Interviewer: The target is a bacterial plasmid pRiA4b Orf3-like domain-containing protein: MSKSSIYQLKISWNKKIHRIIAIKGNSSLYKLAEFIIHAYNFDFDHAFGFYNNIKKRYDSTEKYELFADDGYECSPGAKGVSKTYLCDVFEKEKKMLFMFDYGDGWEFIVECIDVLEPTPKIKYPHILEKEGRAPKQYR

The starting binder is a nanobody, numbered sequentially along its chain: EVQLVESGGGLVQTGDSLRLSCAASGSISRVLYEAWFRQAPGKQRELVARVMGSGSTYYADFAKVRFTISRDTAKQTVYLQMSSLRPEDTAVYYCAVYASDRTYWGQGTQVTVSS

Computed backbone of the complex, before any changes:
Amino acid sequence: MSKSSIYQLKISWNKKIHRIIAIKGNSSLYKLAEFIIHAYNFDFDHAFGFYNNIKKRYDSTEKYELFADDGYECSPGAKGVSKTYLCDVFEKEKKMLFMFDYGDGWEFIVECIDVLEPTPKIKYPHILEKEGRAPKQYR
Amino acid sequence: EVQLVESGGGLVQTGDSLRLSCAASGSISRVLYEAWFRQAPGKQRELVARVMGSGSTYYADFAKVRFTISRDTAKQTVYLQMSSLRPEDTAVYYCAVYASDRTYWGQGTQVTVSS
């Protein structure tokens, strides 16, 4: 997939609540995590990871974790997030689990629904759709 | 261009306390966590303590009782309070700040604990 392509990602909290975003393929997984959290109006203040086994995170064969960037406190075989790019991870129809805050266990399903050519003069990333009210991160 | 500057290291006796400080030379936006690491001669660098943007803290087993990480966000400064120091705590201590998808590292401050 091309670095210059635009990835349309659906980020679902549950069946009723999601956000659809458009983001460049040369964006890091760190930038993706930050923008997902922005789209849900959370504070970006906890550790996170992306995993390819949505049902059994611990059985994932692709793992990308914040703490793997410097090689500390990460799952065996996990790769970092700051130098891993969307175009190397996602393709149309691929789903990943996004875990944010391992203590509170915020889990989102990230699905690549399309890969498109960029539209001239459009700024990326941006939110294409908001469905449902975001859950509150803190009470 | 932004640099982290550690201070507060030195030579101390077993049982002493030290407070390490780490200050940024400029503004660092969107800090996700601050941490202290240490490296003794011939050993790999190891995490000592970390504080997340949420305020949540983590300590290595050797540090859980004797060391405290804290931060002063107004001063952009992170601290490591070390008490009951032992010779095996002798190491270069490094400050780290993770922000905007990169890790900033200080140059380190030497802590030497004599018998």

How does it sit?

Designer: All structures and binding effects here come from computation, not measurement. In CDR1, binder Leu32 and Tyr33 rest against target Leu66, with Tyr33 also on Phe67. CDR2 covers target Asp45 to Ala47, Phe67 and Glu73, while CDR3 reaches Tyr30, Asp69 and Asp70. The framework also takes part, meeting target Tyr72 and Glu73.

Interviewer: What does Asp101Tyr do in CDR3?

Designer: Its predicted effect is negative. Binder Asp101 lies against target Tyr30 and Ser82, whereas tyrosine keeps only Tyr30. The ring may fit this partly polar site poorly.

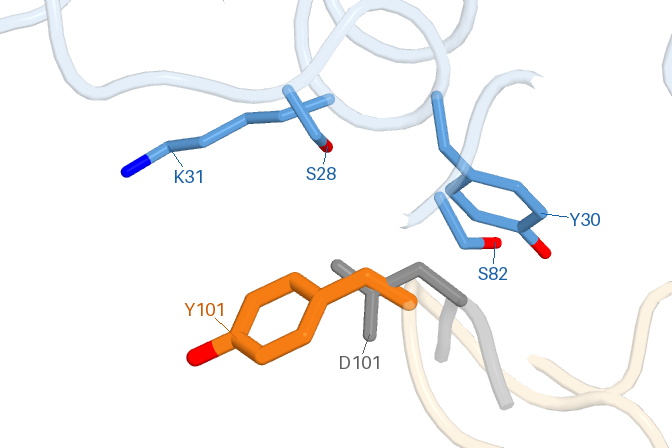
Asp101Tyr near target Tyr30 and Ser82, with the old side chain gray, the new one orange and target residues blue. Throughout, dashed lines are the polar contacts of just the one model drawn; the text counts only contacts that most of the models share.

Interviewer: And Asp101Glu?

Designer: The predicted effect is positive, making this variant the current lead. Glutamate keeps both contacts and adds a hydrogen bond to target Ser28 and a salt bridge with Lys31. Its extra methylene probably brings those polar partners within reach. Binder Ser54 also gains a hydrogen bond to target His46.

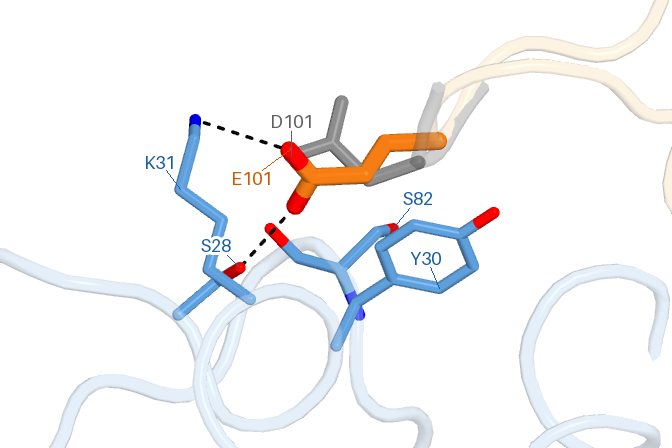
Asp101Glu with target Ser28, Tyr30, Lys31 and Ser82.

Interviewer: What about Arg30Thr in CDR1?

Designer: That has a negative predicted effect. Binder Arg30 forms a salt bridge with target Glu34, while the short, neutral threonine finds no lasting partner. Losing that charge pair is a plausible cause.

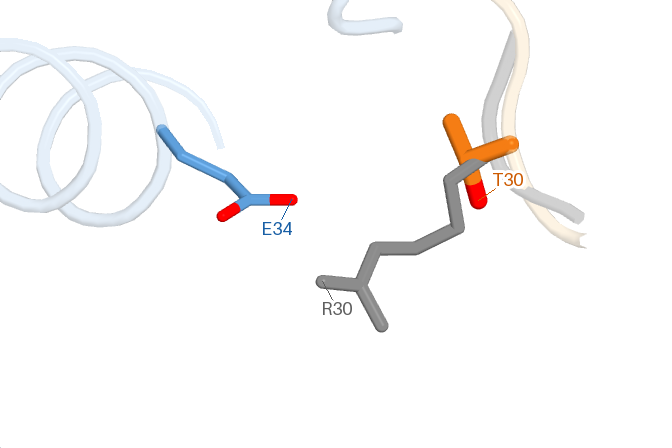
Arg30Thr beside target Glu34.

Interviewer: How does Glu101Lys compare with the current lead?

Designer: The prediction is negative. Lysine still lies against target Tyr30 and Ser82, but loses the bonds to Ser28 and Lys31. It also brings a positive charge toward Lys31, which may add repulsion.

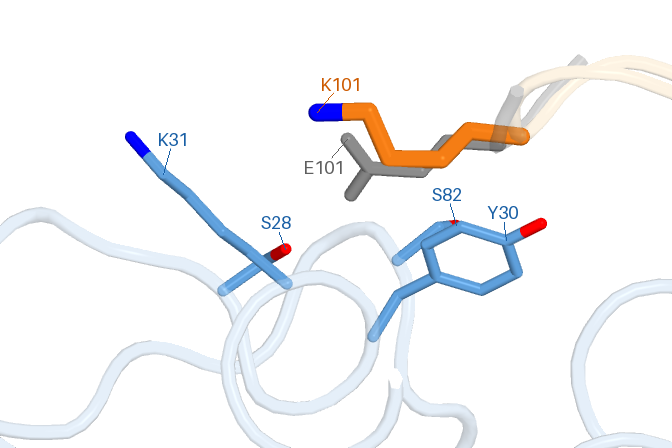
Glu101Lys with target Ser28, Tyr30, Lys31 and Ser82.

Interviewer: What happens with Ser54Ile in CDR2?

Designer: The effect is predicted to be negative. Serine hydrogen-bonds to target His46 and the Asp45 backbone. Isoleucine touches Asp45 and Tyr138 but makes none of those bonds, not even the one between backbones. Its branched bulk may displace the loop.

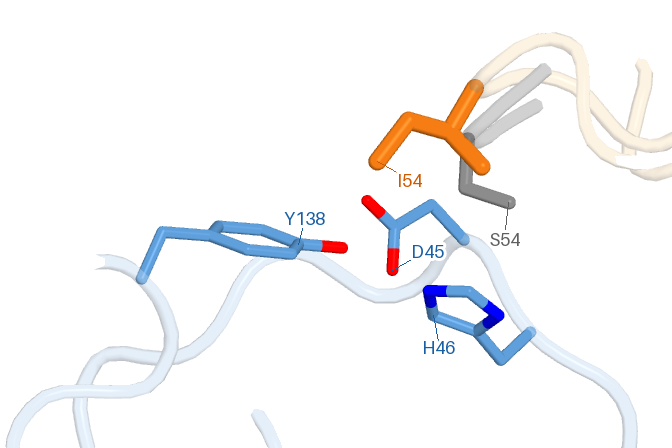
Ser54Ile among target Asp45, His46 and Tyr138.

Interviewer: And next door, Gly53Glu?

Designer: A positive predicted effect makes this the current lead. Glycine only grazes target Asp45, whereas glutamate rests against it. Elsewhere, binder Phe37 gains contact with target Asp70, and binder Arg45 loses a backbone hydrogen bond to Tyr72. Added contact may help, but two neighbouring acids are no obvious match, so the explanation is incomplete.

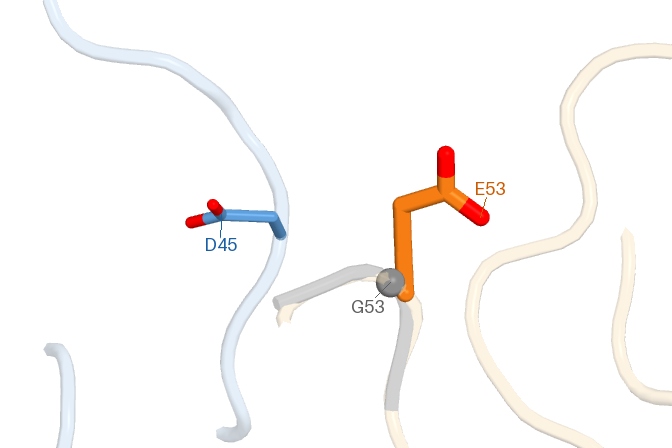
Gly53Glu beside target Asp45.

Interviewer: What does Leu32Ile change in CDR1?

Designer: It comes out negative in the prediction. Leucine contacts target Phe44, Asp45 and Leu66, and isoleucine loses Asp45. The two are equal in size, so branching nearer the backbone probably suits this spot less well.

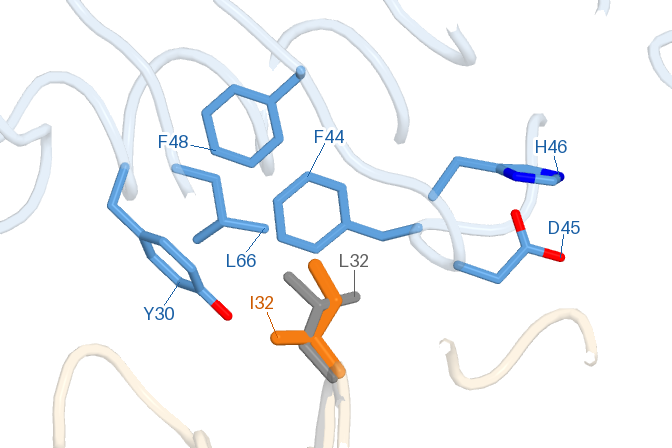
Leu32Ile with target Phe44, Asp45 and Leu66.

Interviewer: How about Ser56Asp in CDR2?

Designer: Here the predicted effect is positive, and the mutation joins the current lead. Serine hardly reaches target His46, while aspartate hydrogen-bonds to it. That bond seems to outweigh having the like charge of the target's own Asp101 nearby.

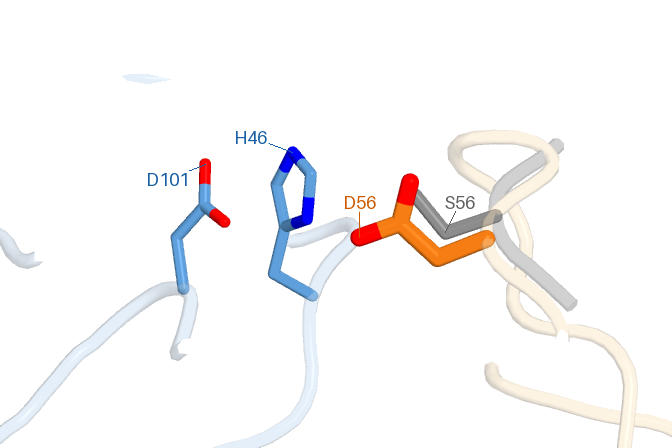
Ser56Asp with target His46 and Asp101.

Interviewer: And Tyr58Asn, further along CDR2?

Designer: The predicted effect is strongly negative. In the current lead, Tyr58 rests on target Phe67, whereas asparagine merely brushes Glu73. Binder Arg50 also loses its bonds to target Asp70 and the Phe67 backbone, and new hydrogen bonds elsewhere do not compensate. The ring may support this whole cluster.

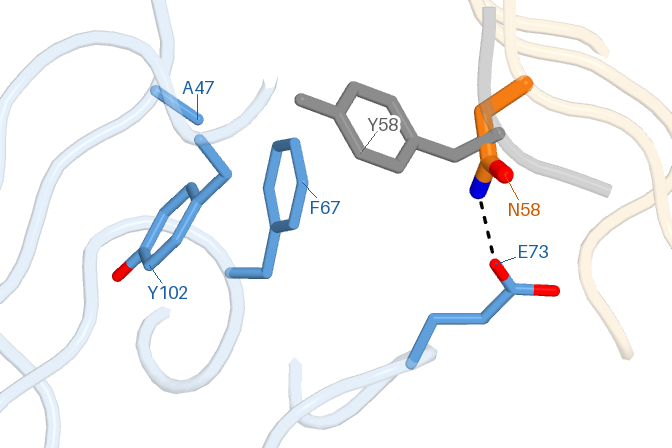
Tyr58Asn near target Phe67 and Glu73.

Interviewer: What about Tyr58Phe?

Designer: Its predicted effect is about neutral, so Tyr58 stays. Phenylalanine sits on target Phe67 as tyrosine does. Together with the asparagine variant, this suggests that the ring matters and the hydroxyl is dispensable.

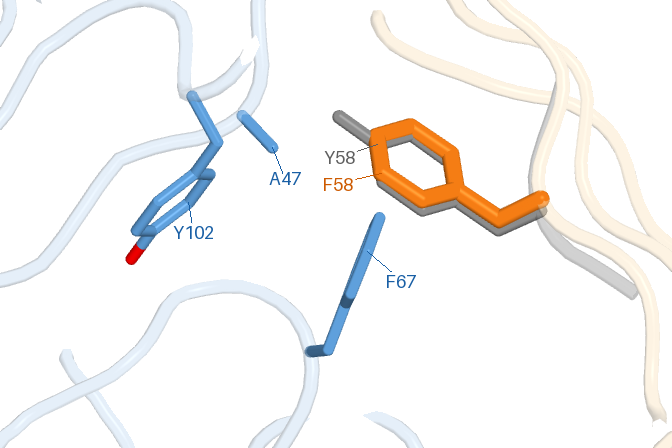
Tyr58Phe with target Ala47, Phe67 and Tyr102.

Interviewer: What does Tyr33Thr do in CDR1?

Designer: It has a large negative predicted effect. Tyr33 lies against target Leu66 and Phe67 and, in the current lead, hydrogen-bonds to Asp70. Threonine holds none of these, presumably because it is too short. Binder Arg50 also loses its bond to the Phe67 backbone, and Glu101 its salt bridge.

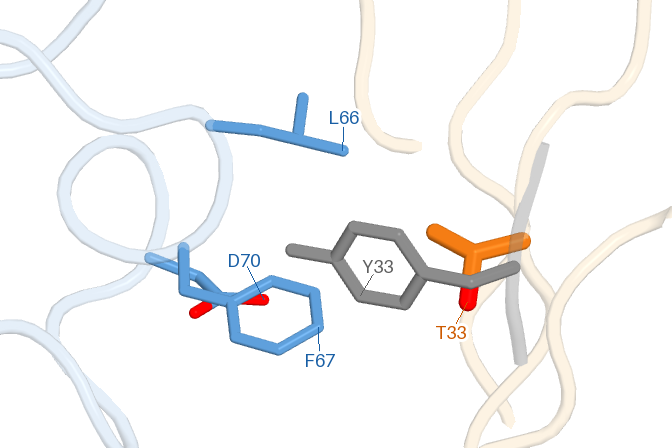
Tyr33Thr with target Leu66, Phe67 and Asp70.

Interviewer: And Arg50Phe in CDR2?

Designer: The modelled effect is negative. Arginine lies on target Phe67, forms a salt bridge with Asp70 and hydrogen-bonds to the backbones of Phe67 and Glu73. Phenylalanine touches Phe67 and Tyr72 but cannot supply those polar bonds, which this acidic stretch seems to prefer. Binder Phe37 also loses contact with Asp70 and Tyr72.

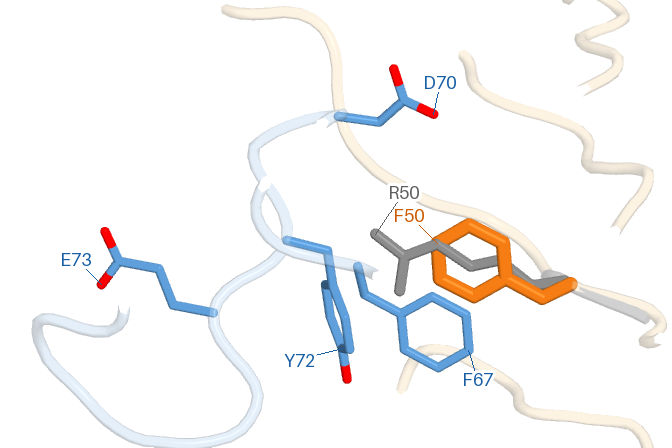
Arg50Phe among target Phe67, Asp70, Tyr72 and Glu73.

Interviewer: How does Glu101Gln fare?

Designer: The predicted effect is essentially neutral, and Glu101 is retained. Glutamine loses the salt bridge with target Lys31 but keeps the Ser28 hydrogen bond and the Tyr30 and Ser82 contacts. Reaching Ser28, which aspartate, tyrosine and lysine do not bond to, may therefore matter more than carrying a negative charge.

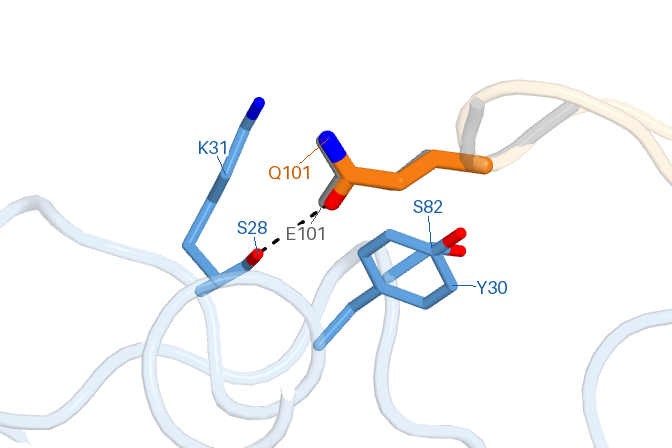
Glu101Gln with target Ser28, Tyr30, Lys31 and Ser82.

Interviewer: What about Tyr33Gly?

Designer: That is strongly negative in the prediction. Glycine removes the side chain that meets target Leu66, Phe67 and Asp70, and no reliable binding arrangement emerges, so there are no new contacts to compare. Like threonine, it points to Tyr33 as an anchor.

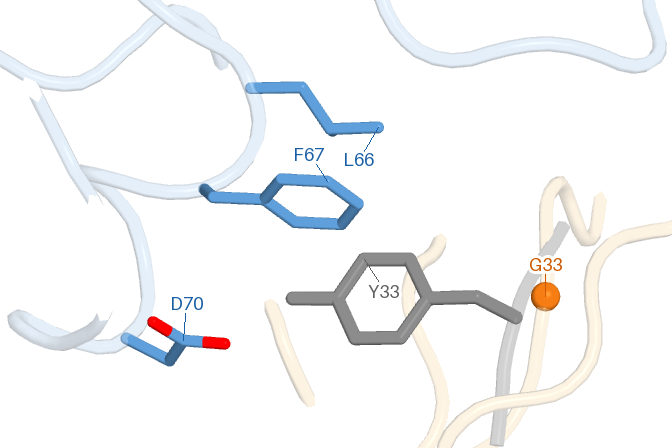
Tyr33Gly with target Leu66, Phe67 and Asp70.

Interviewer: And Ser100Ile in CDR3?

Designer: The predicted effect is negative by a wide margin. Serine makes only glancing contact with target Tyr30, and the isoleucine variant cannot be placed on the target with confidence. Crowding or a changed loop shape is possible, but the contacts do not explain it.

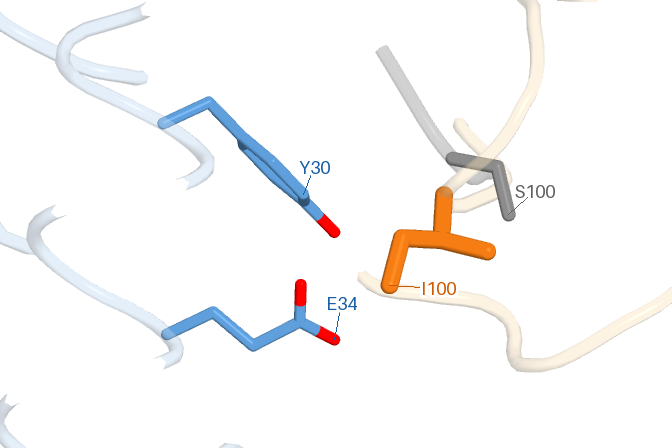
Ser100Ile, laid onto the earlier design's pose, near target Tyr30 and Glu34.

Interviewer: Which design is best overall?

Designer: The one carrying Gly53Glu/Ser56Asp/Asp101Glu. Its predicted effect relative to the start is strongly positive, and its interface is modelled with confidence: EVQLVESGGGLVQTGDSLRLSCAASGSISRVLYEAWFRQAPGKQRELVARVMESGDTYYADFAKVRFTISRDTAKQTVYLQMSSLRPEDTAVYYCAVYASERTYWGQGTQVTVSS

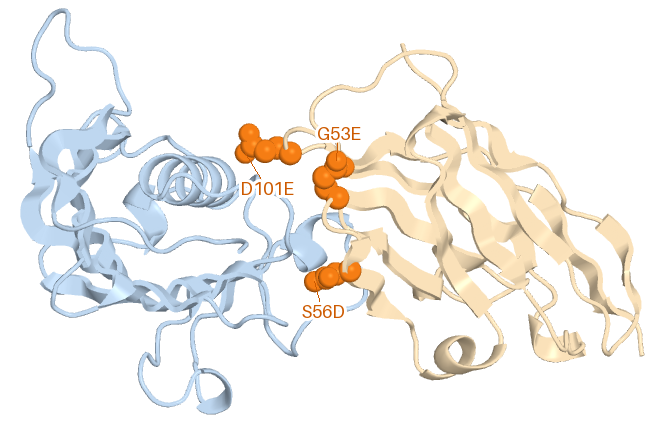
The final complex, with the target pale blue, the binder pale orange and side chains differing from the start as orange spheres.

Interviewer: What does this target want from a binder?

Designer: The predictions favor large side chains around target Leu66 and Phe67: tyrosine at binder position 33, an aromatic ring at 58 and leucine at 32. Arginine at 50 adds bonds to target Asp70 and the nearby backbone. Binder Met52, Tyr98 and the framework contacts with target Tyr72 complete the surface, though their importance is untested.

Around that core, the predictions favor well-placed polar groups. These are serine at binder 54 and aspartate at 56 for target His46, glutamate at 53 against Asp45, and glutamate or glutamine at 101 to reach Ser28. Arginine is preferred to threonine at binder 30, although its salt bridge is not among the final contacts.

They argue against shrinking binder residues 33 or 58, putting isoleucine at 32, 54 or 100, trading Arg50 for a nonpolar ring, and placing lysine or tyrosine at 101.